# Editing a minibinder against an NlpC/P60 domain

The binder covers a surface made largely of loops, with a short stretch of helix and a little strand, where tryptophan and tyrosine rings lie among small polar and charged side chains. This surface belongs to an NlpC/P60 domain-containing protein from Ligilactobacillus equi.

Target sequence: MDTASLLAYAQNFIGTPYQWGGSTPAGFDCSGFTQYVFSHFGKNIGRTTYQQQYAGTRISVDQAQPGDLLFWGDSPYHVAIYLGNGQYISAPTYGQTVSIQSMAYYYPSFAVRVN

Starting binder, a helical protein of 94 residues: GEEEERKKVKEYKKEYIEDFFELVYKVFKKEGKEALKKHIEDMIRYLKMAKLNAKGFGYDDEFEEGLEYMKEQMKKYGLYDELKELLEEIEKLQ

All structures and outcomes here are computed, not measured. Each variant is made from, and compared with, the best design so far. Residues belong to the binder unless marked as the target's.

## Y16R and D19L

Problem: What happens when helix 1 receives Y16R and D19L?

Solution: The result is a large predicted loss. Y16 and D19 both lie against target Y50, with Y16 hydrogen bonding to it and D19 to target T48 and Q51. The variant has no reliable modelled position on the target. Leucine cannot make those side-chain bonds and arginine lacks the ring, so either edit could be responsible. Neither is kept.

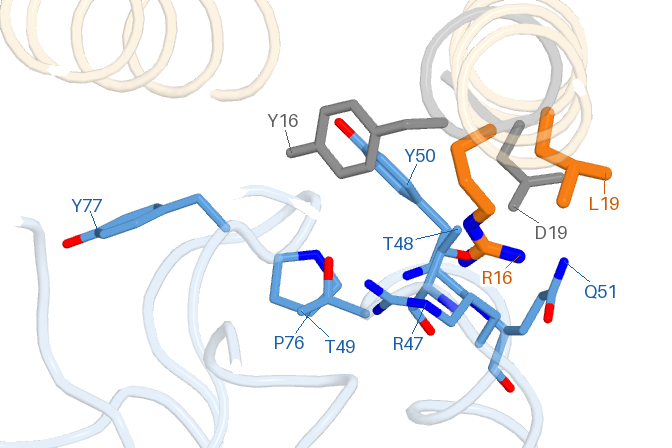
Y16R and D19L overlaid on the earlier pose near target T48, Y50 and Q51, with old side chains gray, new ones orange and target residues blue. Each close-up shows one of several predicted models, with close polar atoms joined by dashes; the text goes by what most predictions agree on, which may be fewer bonds.

## D42W and A50E

Problem: How do D42W and A50E in helix 2 affect the design?

Solution: They are predicted to impair binding severely and are dropped. D42 hydrogen bonds to the backbone of target D74 and S75, while A50 touches target W20. No convincing complex emerges afterward, plausibly because a bulky ring replaces a compact acceptor and a charge enters a nonpolar contact.

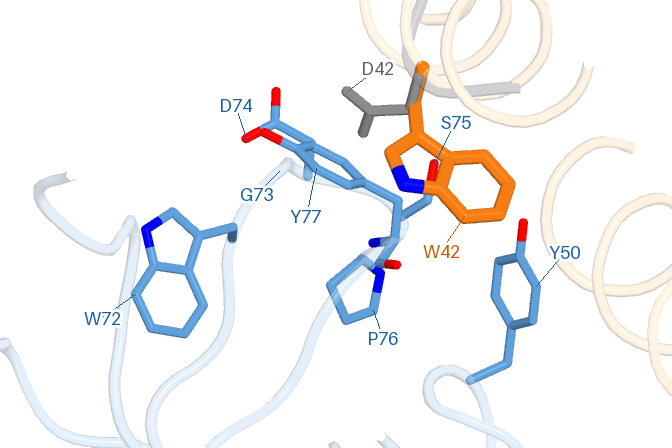
D42W overlaid on the earlier pose beside target G73, D74, S75 and Y77.

## E15Q and F20R

Problem: What follows from E15Q and F20R in helix 1?

Solution: Predicted affinity decreases sharply, so the starting design stays. E15 touches target T48 and hydrogen bonds to target Q51, and F20 rests on target Y50. The variant cannot be placed with confidence. Glutamine can still hydrogen bond, making the lost ring the likelier cause, though the edits are not tested separately.

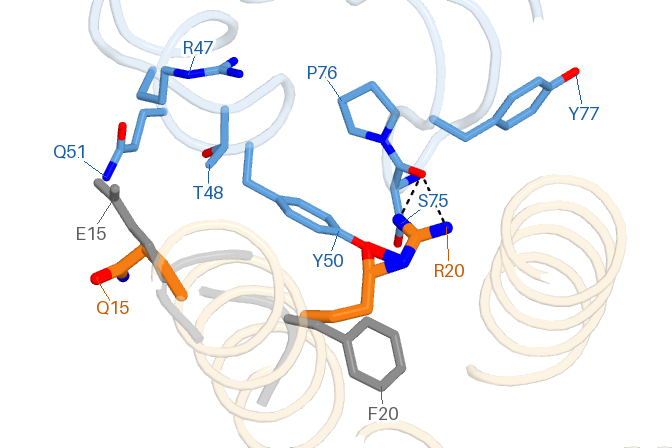
E15Q and F20R near target T48, Y50 and Q51.

## Y25E and H39F

Problem: How does the binder fare with Y25E in helix 1 and H39F in helix 2?

Solution: The pair is predicted to be strongly deleterious and is discarded. H39 touches target D74 and hydrogen bonds to target S75, a bond phenylalanine cannot supply. Y25 has no consistent target contact, but replacing it might disturb the binder's fold. The variant's placement is too uncertain to distinguish these explanations.

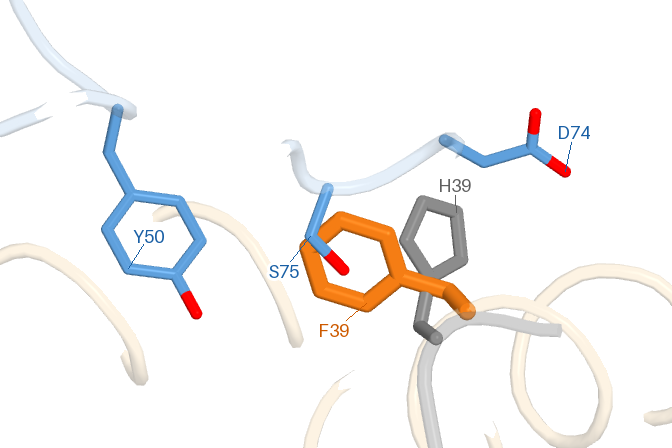
H39F overlaid on the earlier pose by target D74 and S75.

## F28Y and F57Y

Problem: What does adding hydroxyls through F28Y in helix 1 and F57Y in helix 2 do?

Solution: The change is predicted to be neutral and is not carried forward. Neither residue at position 28 steadily touches the target. Y57 retains the contacts of F57 with target Q19 and Y94 and adds a hydrogen bond to the backbone of target Y18. That bond may only repay the cost of taking the hydroxyl out of water.

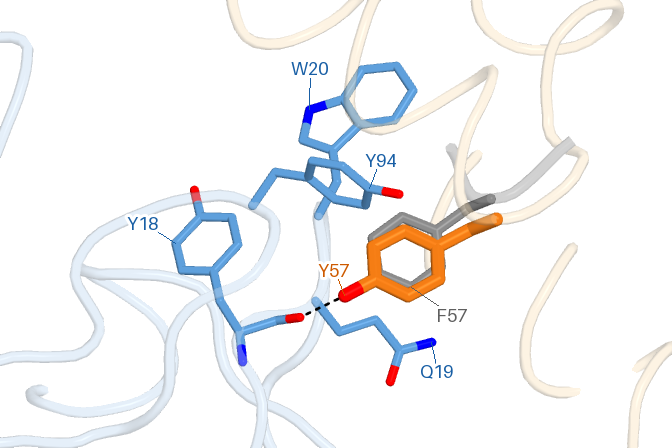
F57Y among target Y18, Q19, W20 and Y94.

## M49E and G56W

Problem: What is the effect of M49E and G56W in helix 2?

Solution: They bring a large predicted gain, and both are kept. M49 only grazes target Y18 and T93, whereas E49 hydrogen bonds to that threonine. G56 hardly reaches target Y94, whereas W56 covers target Y94 and G95. L52 also meets target Y94 and F57 meets target W20, although Y46 loses its hydrogen bond to that tryptophan. Broader burial of the target's rings is a plausible explanation, but neither edit can be credited alone.

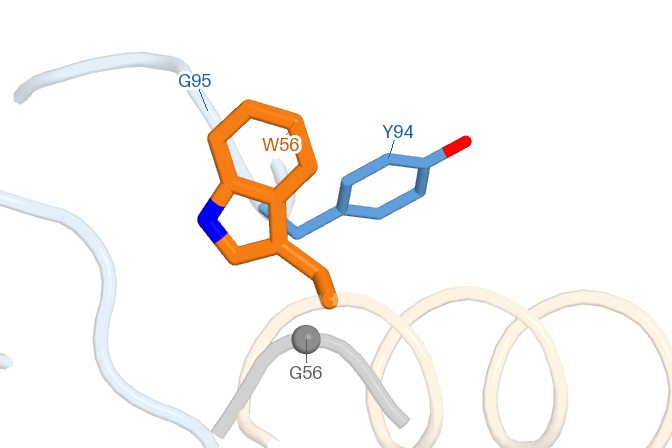
G56W beside target Y94 and G95.

## M43A and F63M

Problem: How does the design respond to M43A in helix 2 and F63M in helix 3?

Solution: Predicted affinity decreases greatly, and both edits are dropped. M43 just brushes target Y50, and F63 lies against target W20. The variant has no dependable binding pose. Shortening one side chain and removing the other's ring may loosen the packing that supports the interface.

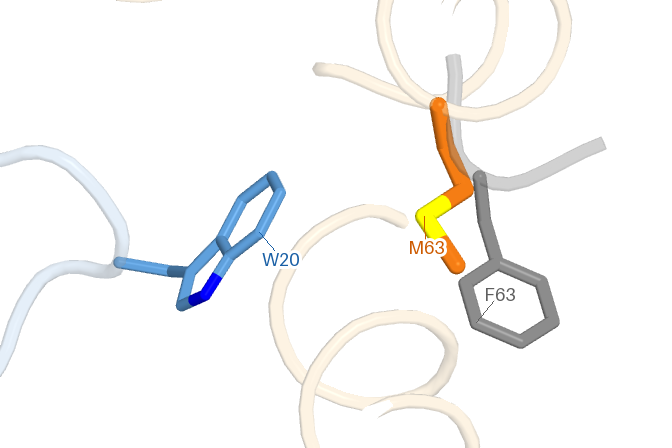
F63M next to target W20.

## V9A and Y16H

Problem: What comes of V9A and Y16H, two smaller side chains in helix 1?

Solution: They are predicted to improve binding and are carried forward. A9 still touches target W20, and H16 keeps target Y50 while losing target T48. Elsewhere, Y46 reaches target Y77 and N53 hydrogen bonds to target T93, while D42 loses a hydrogen bond to target S75. The smaller residues may let the helices settle differently. Unlike the earlier arginine, histidine preserves a ring at position 16.

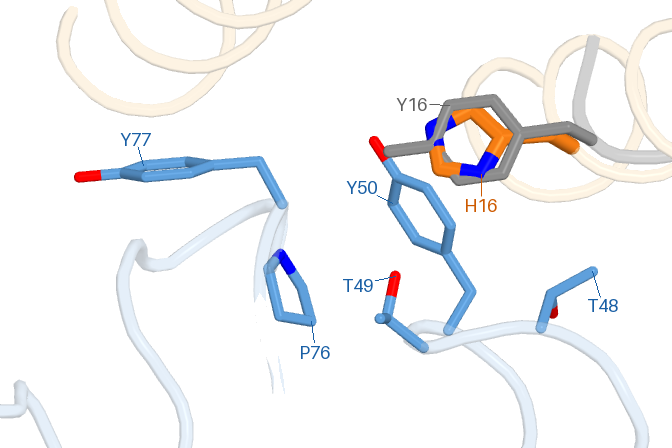
Y16H near target T48 and Y50.

## K13L and I44K

Problem: What happens with K13L in helix 1 and I44K in helix 2?

Solution: Predicted affinity increases, making this the best design so far. L13 touches target W20, as K13 does, and Y12 now joins it, though the bond from N53 to target T93 disappears. Position 44 has no steady target contact before or after. Leucine may be a better nonpolar neighbor for the tryptophan, but an indirect effect of K44 remains possible.

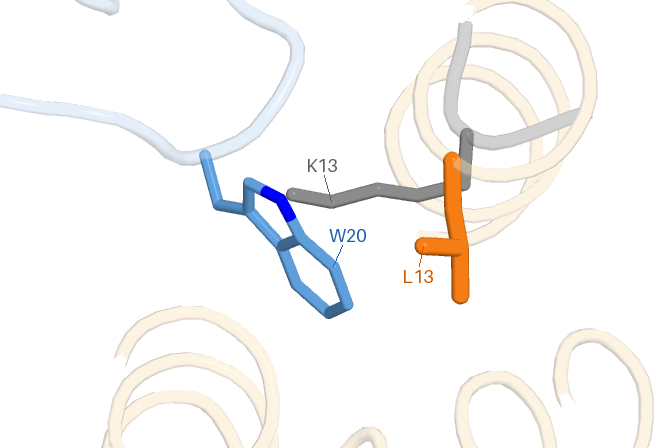
K13L beside target W20.

## A9S and F57N

Problem: How do A9S in helix 1 and F57N in helix 2 change the prediction?

Solution: They give a large predicted loss and are not kept. S9 maintains the contact with target W20. F57 lies against target Q19, W20 and Y94, but N57 only skims the first two. Y59 also leaves target W20. Y12 gains contacts with target D29 and S31, apparently without compensating. Lost aromatic packing is a likely cause, although the more polar S9 may contribute.

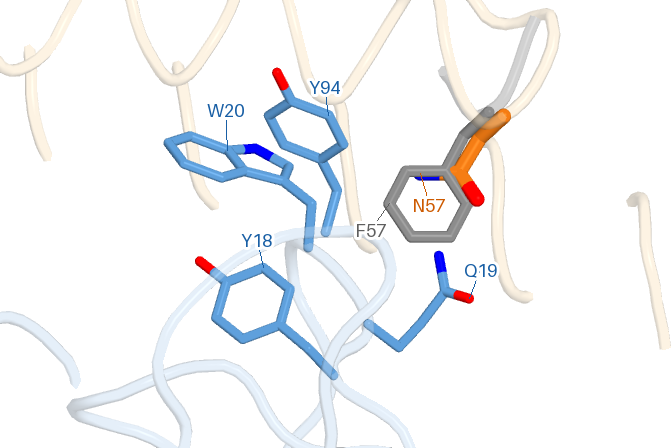
F57N among target Q19, W20 and Y94.

## L23A and A54E

Problem: What do L23A in helix 1 and A54E in helix 2 do together?

Solution: They are predicted to be highly deleterious and are set aside. Beforehand, L23 touches target Y50 and A54 touches target W20. Afterward, the binder's placement is uncertain. Alanine may be too short to reach the tyrosine, while glutamate may crowd the tryptophan with a charged group.

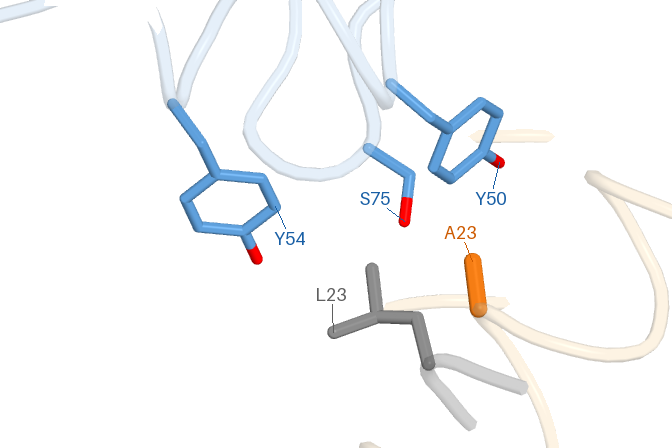
L23A overlaid on the earlier pose near target Y50, Y54 and S75.

## R45M and Y46T

Problem: How do the neighboring edits R45M and Y46T in helix 2 fare?

Solution: They are predicted to impair binding, so neither stays. R45 lies along target Y77 and hydrogen bonds to it, whereas M45 keeps only the packing. Y46 also rests on that ring, which T46 scarcely reaches. Reduced coverage of the tyrosine could explain the result, though the role of the lost bond is not isolated.

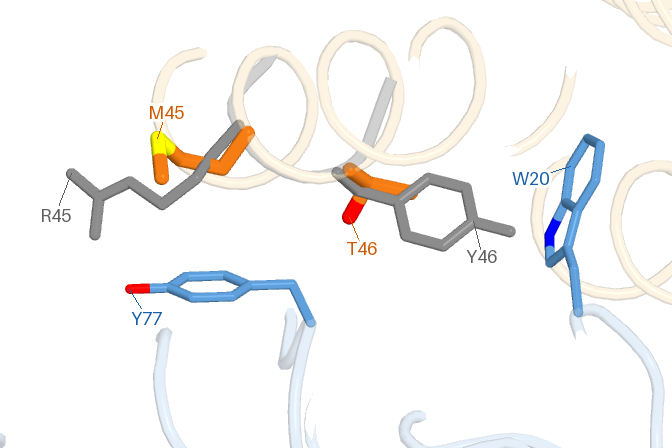
R45M and Y46T with target W20 and Y77.

## A50H and F63M

Problem: What results from pairing A50H in helix 2 with F63M in helix 3?

Solution: The outcome is a large predicted loss, and the pair is dropped. A50 and F63 both touch target W20 beforehand, and the variant yields no trustworthy complex. Histidine may be too large for position 50, as glutamate may be. However, F63M also appears in an earlier large predicted loss, so either edit could be responsible.

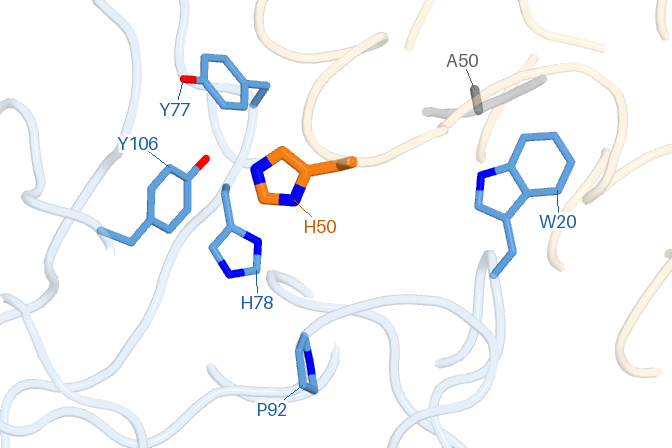
A50H overlaid on the earlier pose near target W20 and Y77.

## F20Q and D42E

Problem: What is the outcome of F20Q in helix 1 with D42E in helix 2?

Solution: Predicted affinity decreases steeply, and neither edit is retained. F20 meets target Y50, while D42 bonds to the backbone of target D74 and S75. The new contacts cannot be modelled reliably. Glutamate keeps the charge but may be too long for this loop, and glutamine, like the earlier arginine, removes the ring at position 20.

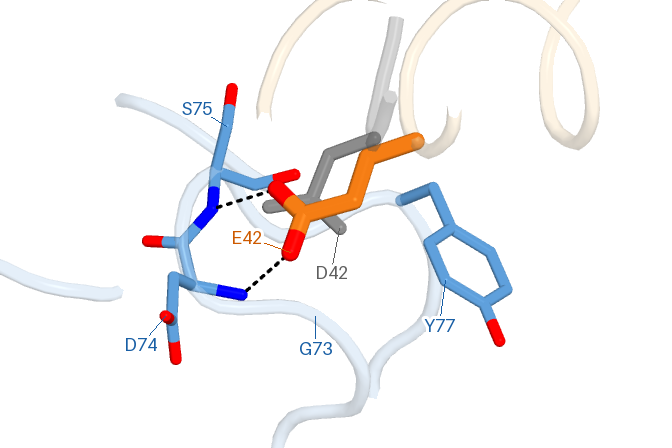
D42E beside target G73, D74, S75 and Y77.

## R45Y

Problem: What does R45Y in helix 2 do on its own?

Solution: The edit is predicted to be beneficial and is kept. Y45 stays against target Y77 without the hydrogen bond that arginine makes, suggesting that contact between rings suits this site better. The earlier loss with M45 and T46 may therefore owe more to packing than to the missing bond. Y12 leaves target W20 and D42 lies close to the like-charged target D74, neither of which explains the gain.

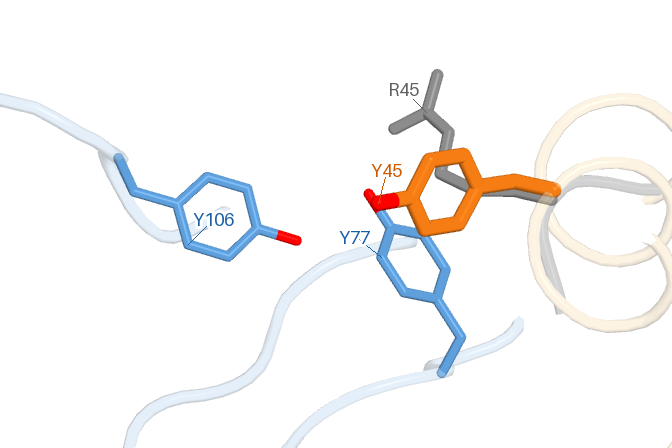
R45Y with target Y77 and Y106.

## H39F and N53G

Problem: How does helix 2 respond to H39F and N53G?

Solution: The edits are predicted to impair binding greatly and are discarded. H39 hydrogen bonds to target S75, and N53 touches target W20 and Y94. As with the earlier H39F variant, no reliable pose is found, which points toward a role for the histidine. Yet glycine also removes a contacting side chain and may destabilize the helix.

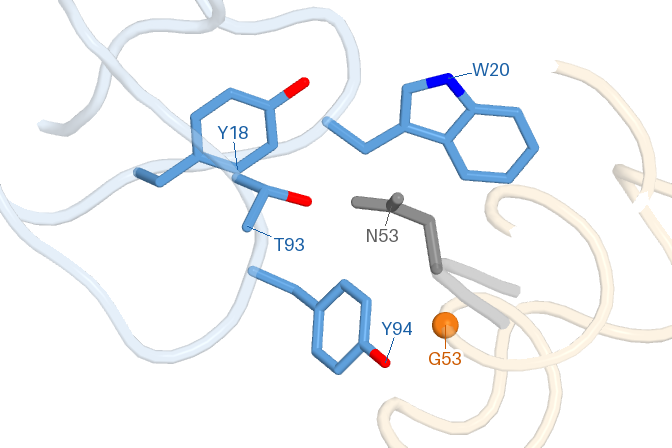
N53G overlaid on the earlier pose near target W20, T93 and Y94.

## What this target wants from a binder

The best design overall carries V9A, K13L, Y16H, I44K, R45Y, M49E and G56W. It shows a large predicted gain over the start, with a confidently modelled interface.

Final sequence: GEEEERKKAKEYLKEHIEDFFELVYKVFKKEGKEALKKHIEDMKYYLKEAKLNAKWFGYDDEFEEGLEYMKEQMKKYGLYDELKELLEEIEKLQ

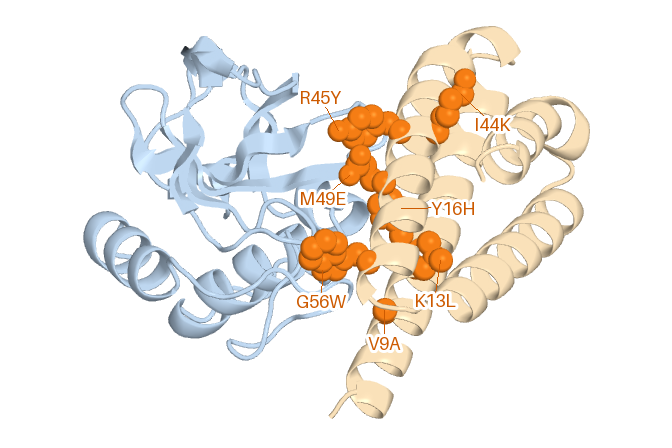
The final complex, with the target pale blue, the binder pale orange and side chains that differ from the start as orange spheres.

The predictions favor a mostly nonpolar enclosure for target W20, with small residues at 9, 50 and 54, leucine at 13 and rings at 57 and 59. They also favor rings against the target's tyrosines: H16 and F20, helped by L23, at target Y50; Y45 and Y46 at target Y77; and W56 and F57, with L52 and N53, at target Y94.

Polar side chains appear to anchor the rest. E15 and D19 hydrogen bond around target T48 and Q51, H39 bonds to target S75, and D42 engages the backbone of target D74 and S75.

The predictions disfavor bulk or charge at 50 and 54, removing rings at 16, 20, 46, 57 or 63, and replacing D19, H39 or D42. These cautions all come from paired edits, so each is an inference. Only the preference for tyrosine over arginine at 45 rests on an isolated edit.